# Substitutions in a nanobody against a cupin domain-containing protein

The target was a cupin domain-containing protein.

Target sequence: MGATLYELAPDAPETRMHMHFGAEEMFFVLSGRPLFRNQQGNEELAPGDFVFCPEGRAGLHTFSNPTEEPAQILAISAGSFPDVVAYPEHGYAWVATRDPDPELLARGGDPGIIARFEIPIE

Starting nanobody sequence: QVQLVESGGGLVQSGDSLRLSCTASGRSISNLPVGWYRQAPGKRRELVADILPSGGAVYADSVKGRFTISRDNTKDTVYLQMNSLKPEDTAVYYCNAFDEALNKGYWGKGTQVTVSS

Co-folded model of the target and the binder:
């Protein structure tokens, strides 16, 4: 299980729309009014709001902050490796592992991402 | 921290070409996906093209066949060759390097492209 604090500046554009096939995510708004977009469309969130992004296409999501105030979002994730993360709007996906190859680490490679591949762009 | 600097924008006429450059400093972007985005007045920022570290590229439908994204990892630079420019291509063009592990994008300050009819 992991937790990451995202800070979105005023007028921040969308992050990359993505979905996980090996993890699920929850997002808790700490401050500001970020814009959440999924397959159902856009939704402005407020402090105290939660959104849940299950694994797979049902969890496809991105955030932006089209406001004059910063926003803070706590992301909580749970899942297992290997994970596959797809970016349909960017036409690719990647595979990550928990046990990165020690030889990749010695060569300065990204120890979590072991492959990238193209998918149909949407 | 990575800093991205876009250059190559300007005022041109319909049908002209421009080449934009995005150069990184602070940290290398050679192992990150890098995209070009644009934002016209009153519109949302939209993806124009994206290039993977391996060189695989994708394009928005509106620019396919006219624009080419490329990278030179020895210079930590990503290019956008824009041919057959139209007034609809008028926008501020932004470079974005995306750290997948952190789900974090690094943005440049943008370069203006204006295409007169």
């Amino acid at each position: 299980m992991g937790a990451t604090l995202y800070e979105l500046a005023p007028d921040a554009p969308e992050t990359r729309m993505h979905m996980h096939f090996g993890a699920e995510e929850m997002f808790f708004v700490l401050s500001g009014r970020p814009l959440f977009r999924n397959q159902q469309g856009n939704e402005e969130l407020a402090p105290g709001d939660f959104v849940f992004c299950p694994e797979g296409r049902a969890g496809l999501h991105t955030f932006s902050n089209p406001t004059e105030e910063p926003a803070q979002i706590l992301a909580i994730s749970a899942g297992s490796f290997p994970d596959v993360v797809a970016y349909p709007e960017h036409g690719y996906a990647w595979v990550a592992t928990r046990d990165p190859d020690p030889e990749l680490l010695a060569r300065g490679g990204d120890p979590g991402i072991i492959a990238r591949f193209e998918i149909p762009i949407e | 921290q990575v800093q991205l600097v876009e250059s190559g924008g300007g005022l041109v006429q319909s049908g002209d070409s421009l080449r934009l450059s995005c150069t990184a400093s602070g940290r290398s972007i050679s192992n990150l996906p890098v995209g070009w985005y644009r934002q016209a007045p009153g519109k949302r920022r939209e993806l124009v093209a994206d290039i993977l570290p391996s060189g695989g590229a994708v394009y928005a439908d509106s620019v396919k066949g006219r624009f080419t994204i490329s990278r030179d990892n020895t210079k930590d630079t990503v290019y956008l060759q824009m041919n057959s420019l139209k007034p609809e291509d008028t926008a501020v063009y932004y470079c974005n390097a995306f750290d997948e592990a952190l789900n974090k994008g690094y943005w440049g300050k943008g370069t203006q492209v204006t295409v007169s009819s």

All structures and binding effects described here came from computation, not from experiment.

## Gly35Asn

With the starting nanobody as the reference, Gly35Asn in CDR1 lowered predicted affinity. The glycine had made only glancing contact with target Arg16, and the asparagine did little more, brushing target Arg16 and His90. These contacts did not explain the loss. Glycine has no side chain, so one possibility was that the position had little room for one.

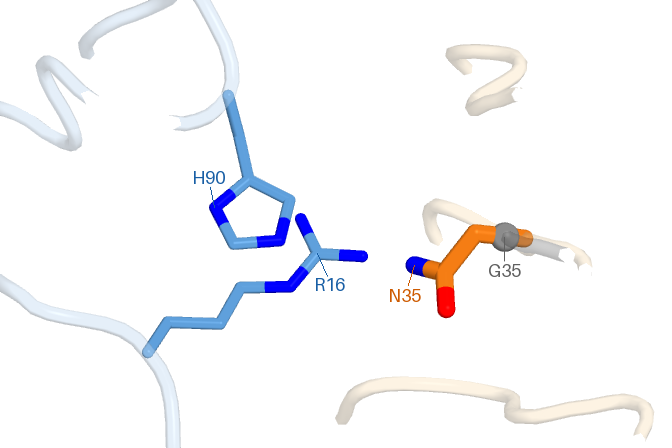
Gly35Asn, with the old residue in gray, the new side chain in orange, and target Arg16 and His90 in blue. Throughout, dashed lines are the polar contacts of just the one model drawn; only those that persist from model to model count as bonds in the text.

## Leu52Val

Predicted binding was weaker with Leu52Val in CDR2, and the reference was unchanged. Both leucine and valine rested against target Tyr92, but in the variant, binder Glu100 lost its contact with target Ile113. Valine is shorter and branches closer to the backbone, so it may have met the tyrosine ring in a way that disturbed the packing nearby.

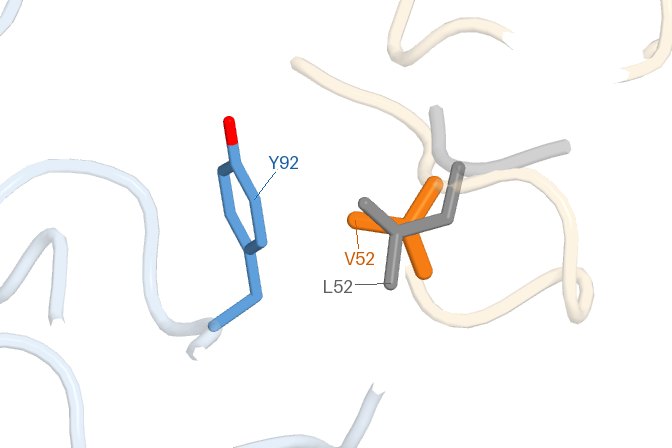
Leu52Val beside target Tyr92.

## Asp50Trp

Asp50Trp, also in CDR2, caused a large fall in predicted affinity and was discarded. The aspartate had formed a salt bridge with target Arg16 and lain against target His90. The variant could not be placed reliably on the target, so its contacts were unknown. Removing the arginine's charge partner and inserting a bulky ring were both plausible causes, and this substitution could not separate them.

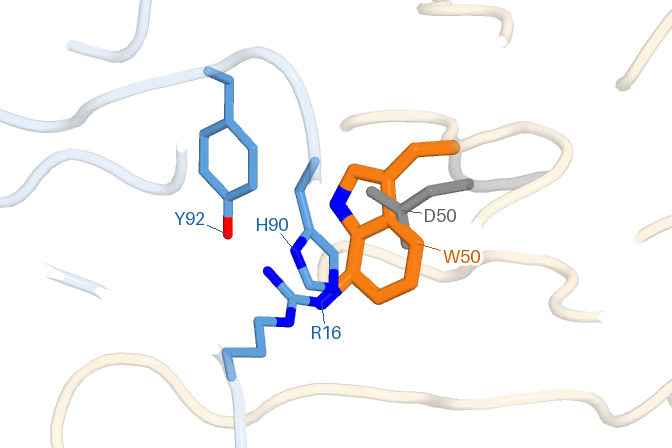
Asp50Trp with target Arg16, His90 and Tyr92.

## Asn96Arg

At the base of CDR3, Asn96Arg was expected to reduce affinity severely, so the starting design remained the reference. The asparagine had only grazed target Arg16, and with arginine in its place no dependable binding arrangement emerged. A long, positive side chain probably crowded or repelled the target's own arginine. A residue that contributes little contact can still be tightly restricted in size and charge.

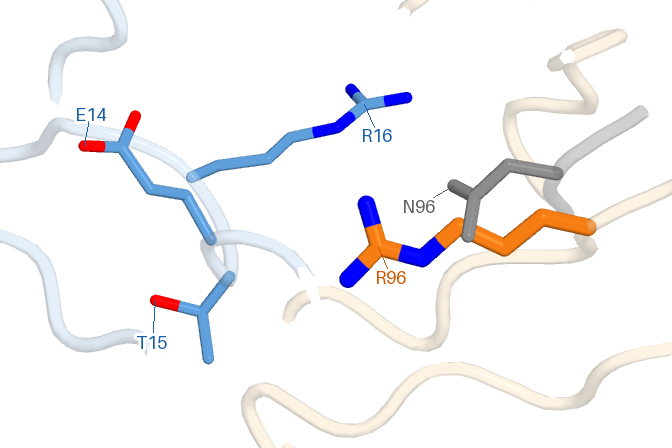
Asn96Arg near target Glu14, Thr15 and Arg16.

## Asn31Asp

Predicted affinity rose with Asn31Asp in CDR1, and this variant became the reference. Both residues made a backbone hydrogen bond to target Arg116. Elsewhere, packing was lost between binder Asp50 and target His90, and between binder Asn103 and target Tyr6, so no new contact accounted for the gain. Because aspartate has nearly the shape of asparagine, a reasonable inference was that its negative charge suited an arginine-bearing part of the target.

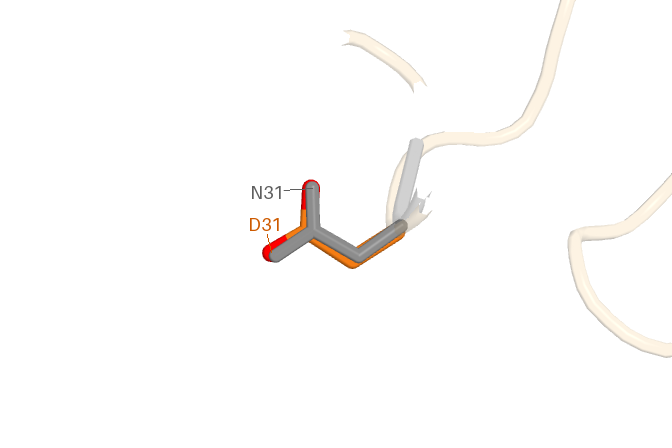
Asn31Asp, with no target residue near enough to be drawn.

## Asn103Asp

Asn103Asp in CDR3 strengthened predicted binding and joined Asn31Asp in the reference. The asparagine had lightly touched target Tyr6, Thr15 and His18, whereas the aspartate settled against Tyr6. Binder Asp50 also regained its contact with target His90, and binder Arg44 no longer lay close to the similarly charged target Arg37. Closer packing and reduced repulsion may both have helped. The new carboxylate itself formed no salt bridge with the target.

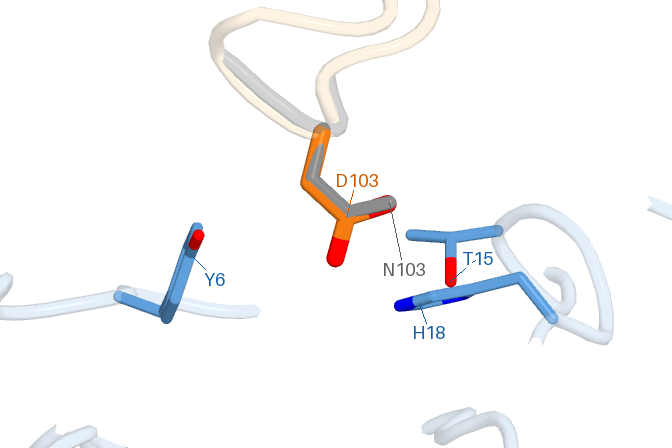
Asn103Asp with target Tyr6, Thr15 and His18.

## Phe98Leu

The CDR3 substitution Phe98Leu made predicted binding much weaker and was not kept. Phenylalanine had packed against target Arg16 and Tyr87, and leucine reached these as well as target Tyr92 and Trp94. In addition, binder Leu52 met target Glu118, and binder Asn96 formed a hydrogen bond to target Arg16.

Against these gains, binder Pro53 parted from target Arg116, while binder Glu100 lost its contact with target Tyr87 and came near the negative target Asp110. A flat aromatic ring is well suited to lying against arginine and tyrosine, and without it the interface may have shifted into a poorer fit. Touching more residues did not mean higher predicted affinity.

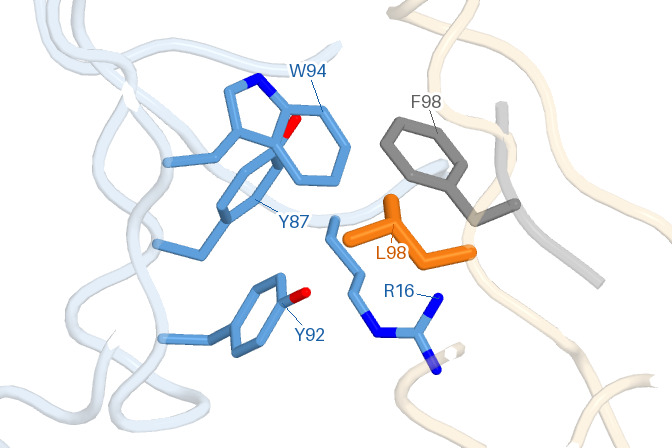
Phe98Leu among target Arg16, Tyr87, Tyr92 and Trp94.

## Ala101Leu

Ala101Leu in CDR3 was expected to enhance affinity, and it was carried forward in the reference with Asn31Asp and Asn103Asp. Alanine had scarcely reached target Trp94, while leucine packed against target Arg107 and Ile113. The larger hydrophobic side chain probably covered nonpolar surface on the isoleucine and along the arginine's carbon chain.

Binder Asp31 and Leu32 also came into contact with target Arg107, so CDR1 and CDR3 now engaged this loop residue together. The benefit apparently outweighed two costs: binder Arg27 lay near the positive charge of target Arg107, and binder Glu100 lost its packing with target Tyr87.

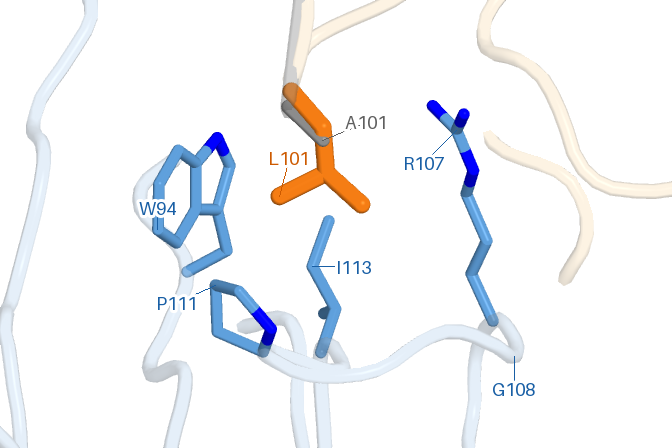
Ala101Leu with target Trp94, Arg107, Gly108, Pro111 and Ile113.

## Gly56Ser

Gly56Ser in CDR2 left predicted affinity essentially unchanged, and the reference kept its glycine. Serine turned a marginal contact with target Glu118 into a hydrogen bond, and binder Phe98 gained contact with target Thr15. However, target Tyr6 lost both its backbone hydrogen bond with binder Leu102 and its packing with binder Asp103. The gains and losses may have cancelled. A new hydrogen bond can also be worth little when it merely replaces bonds to water.

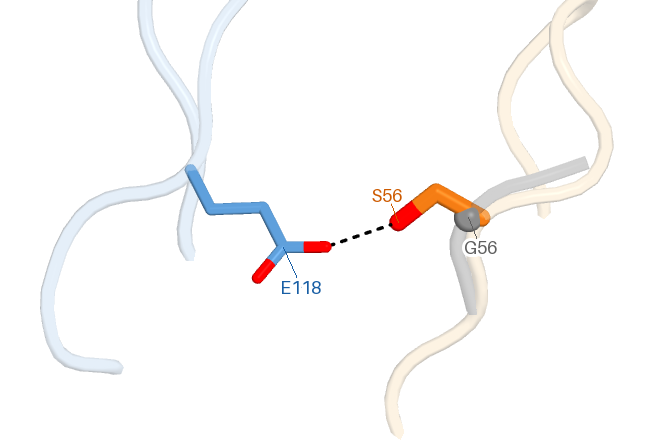
Gly56Ser beside target Glu118.

## Asp31Leu

Predicted affinity fell sharply with Asp31Leu in CDR1, and the variant was set aside. Leucine preserved the backbone hydrogen bond to target Arg116 but lay against target Asp110 instead of Arg107. That arginine also lost its contact with binder Leu32 and its salt bridge with binder Asp99. Binder Leu101 gained contact with target Trp94, and binder Arg27 was no longer near target Arg107, but these changes did not compensate. The pattern suggested that the negative charge at binder position 31 helped hold the target arginine where several binder residues could reach it.

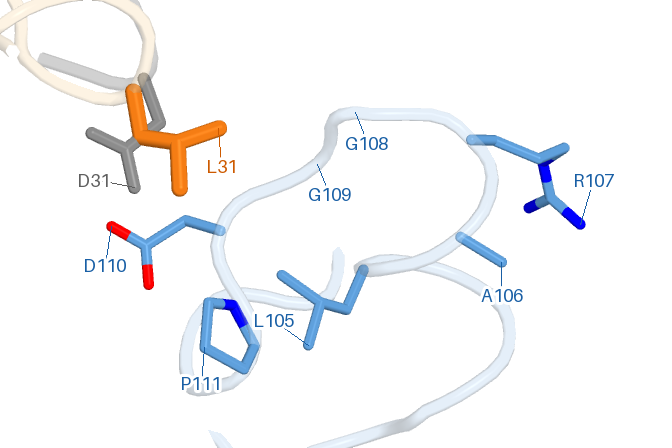
Asp31Leu beside the target segment from Leu105 to Pro111, including Arg107 and Asp110.

## Leu52Val in the updated reference

Applied to the reference carrying Asn31Asp/Ala101Leu/Asn103Asp, Leu52Val greatly weakened predicted binding and was not adopted. Valine again kept the leucine's contact with target Tyr92, but this time binder Glu100 lost its packing against that same tyrosine. In both backgrounds, then, shortening this CDR2 side chain cost a contact in CDR3. This suggested that the leucine supported the fit of its neighbors as well as its own.

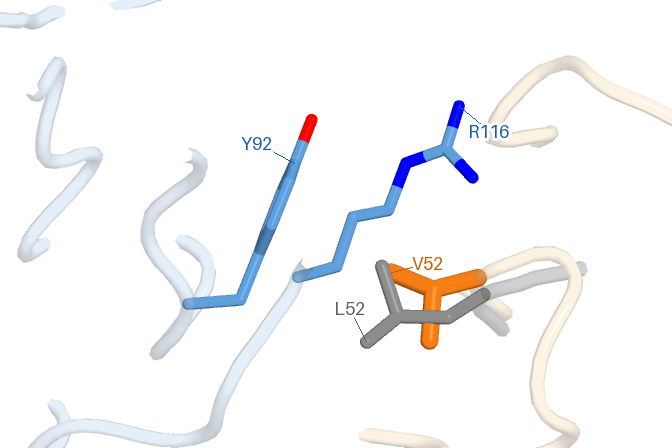
Leu52Val with target Tyr92 and Arg116.

## Leu52Phe

Leu52Phe was expected to reduce affinity substantially, and the reference stayed as it was. Like leucine, phenylalanine lay against target Tyr92. Packing disappeared elsewhere, however, between binder Leu32 and target Arg107, binder Asp50 and target His90, and binder Val58 and target Ile121. The larger, rigid ring may have nudged the two surfaces out of alignment, even though it preserved the hydrophobic character of the position.

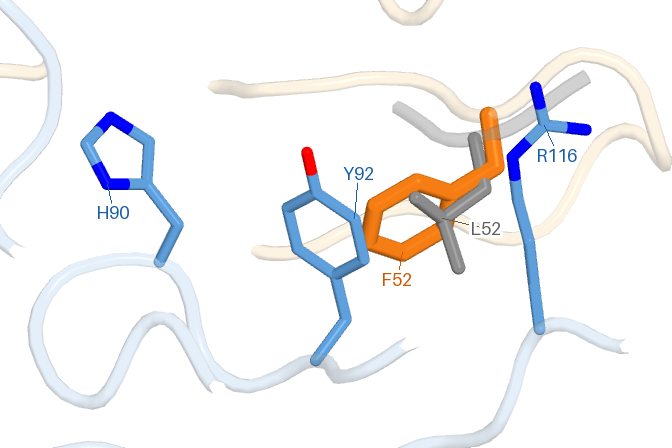
Leu52Phe with target His90, Tyr92 and Arg116.

## Gly35Leu

In CDR1, Gly35Leu produced a steep drop in predicted affinity and was discarded. Glycine had just skimmed target Arg16, and the leucine variant gave no trustworthy complex from which to read contacts. Since both polar asparagine and nonpolar leucine had been unfavorable here, lack of space seemed a likelier explanation than polarity, although an effect on the nanobody's own structure was also possible.

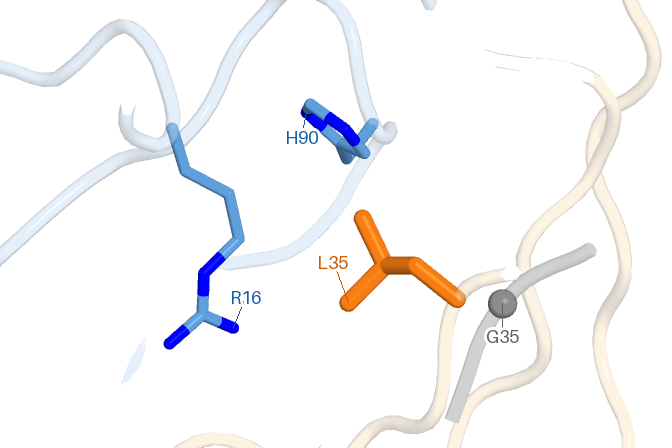
Gly35Leu near target Arg16 and His90.

## Leu32Phe

Predicted binding was about as strong with Leu32Phe as with the reference, which retained leucine. Either side chain at this CDR1 position packed against target Arg107, and no other contact changed. The site appeared to accept an aliphatic or an aromatic surface, with no evident advantage from placing a ring beside the arginine.

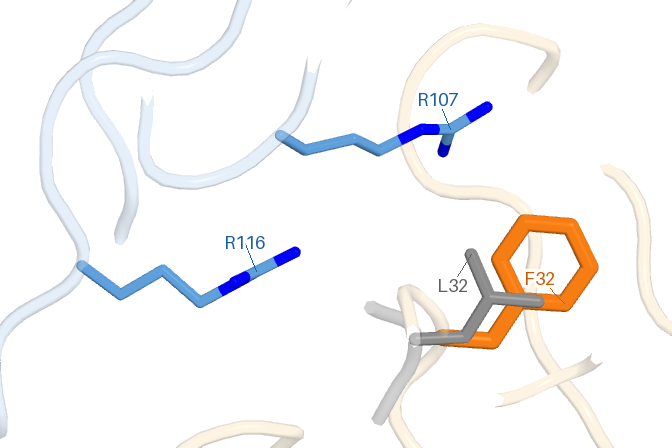
Leu32Phe with target Arg107 and Arg116.

## Asp31Asn

Asp31Asn, which restored the starting CDR1 residue, made predicted binding far weaker, so aspartate stayed. The backbone hydrogen bond to target Arg116 survived, but target Arg107 lost its packing with binder residues 31 and 32 and its salt bridge with binder Asp99. As with Asp31Leu, binder Leu101 gained contact with target Trp94, and binder Arg27 ceased to lie near target Arg107.

Two neutral replacements, one of them almost identical to aspartate in shape, had now disrupted the same network. This strengthened the inference that charge was what mattered at position 31.

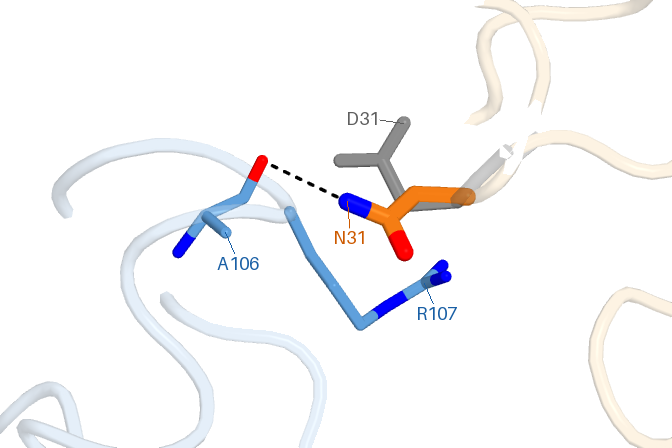
Asp31Asn beside target Ala106 and Arg107.

## Leu52Asp

With Leu52Asp in CDR2, predicted affinity fell far below that of the reference, and the substitution was dropped. Where leucine had rested on target Tyr92, aspartate made no consistent contact with the target. Binder Leu32 also lost its packing with target Arg107. A short, charged side chain is costly to remove from water, and it was probably a poor partner for the tyrosine ring.

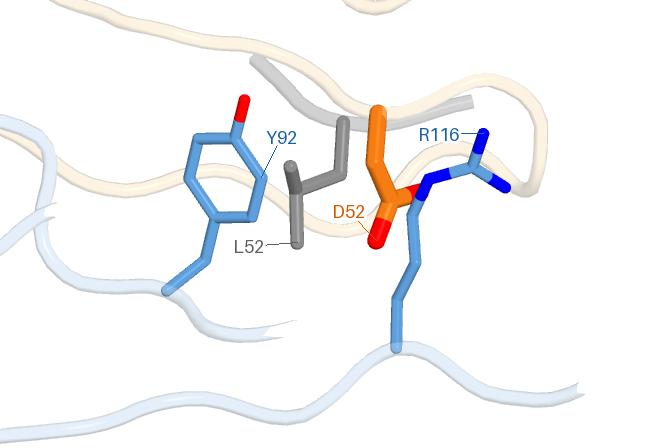
Leu52Asp with target Tyr92 and Arg116.

## Leu52Trp

Leu52Trp was expected to reduce affinity greatly, and leucine was retained. Tryptophan kept the contact with target Tyr92 and extended to target Phe117 and Glu118, while binder Asp31 gained a salt bridge with target Arg107. These added contacts did not explain the outcome. Strain from accommodating so large a ring was one possibility, consistent with the result for phenylalanine.

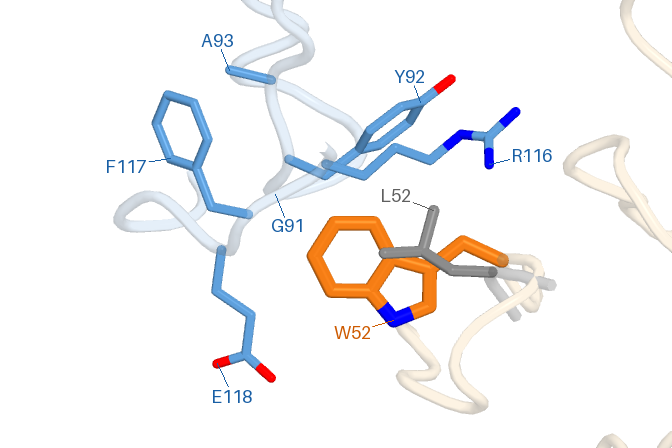
Leu52Trp among target residues including Tyr92, Arg116, Phe117 and Glu118.

## The final design: Asn31Asp/Ala101Leu/Asn103Asp

The best design carried Asn31Asp/Ala101Leu/Asn103Asp. Its predicted binding was much stronger than that of the starting nanobody, and its interface was modelled with confidence.

Final nanobody sequence: QVQLVESGGGLVQSGDSLRLSCTASGRSISDLPVGWYRQAPGKRRELVADILPSGGAVYADSVKGRFTISRDNTKDTVYLQMNSLKPEDTAVYYCNAFDELLDKGYWGKGTQVTVSS

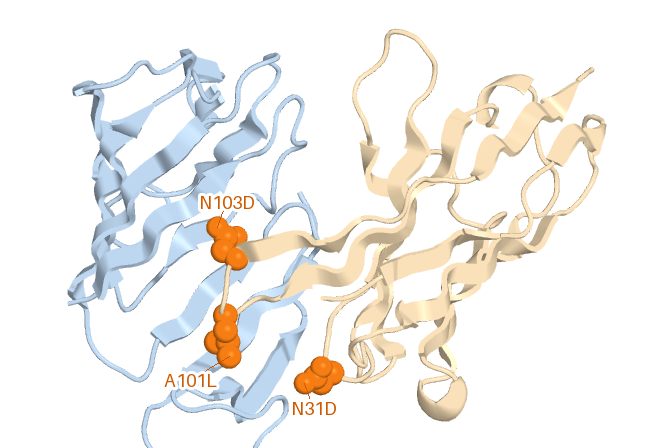
The whole final complex, with the target in pale blue, the binder in pale orange and the side chains that differ from the start as orange spheres.

## What the predictions favored for this target

The predictions favored acidic binder residues facing the target's arginines. In the final design, binder Asp50 formed a salt bridge with target Arg16, binder Asp99 with target Arg107, and binder Glu100 with target Arg107 and Arg116. Glu100 also hydrogen-bonded to target Tyr92 and packed against target Tyr92, Trp94 and Ile113. Binder positions 99 and 100 were never varied, so their importance was inferred from contacts alone. Aspartate was preferred to asparagine at binder position 31, beside target Arg107, and at binder position 103, against target Tyr6.

Among these charges, the predictions favored hydrophobic side chains of particular shapes. These were binder Leu52 against target Tyr92, the aromatic binder Phe98 against target Arg16 and Tyr87, and binder Leu101, rather than alanine, against target Arg107 and Ile113. Binder position 32 accepted leucine or phenylalanine, and position 56 glycine or serine. Untested framework residues extended the interface, with binder Tyr37 and Leu47 meeting target His90 and binder Trp107 meeting target Pro13.

The changes to avoid, as modelled, were added bulk or positive charge near target Arg16, where binder Gly35, Asp50 and Asn96 were best left alone, along with loss of the charge at binder position 31 or of the ring at position 98. At binder position 52, smaller, aromatic and acidic replacements all lowered predicted affinity, leaving leucine as the favored side chain.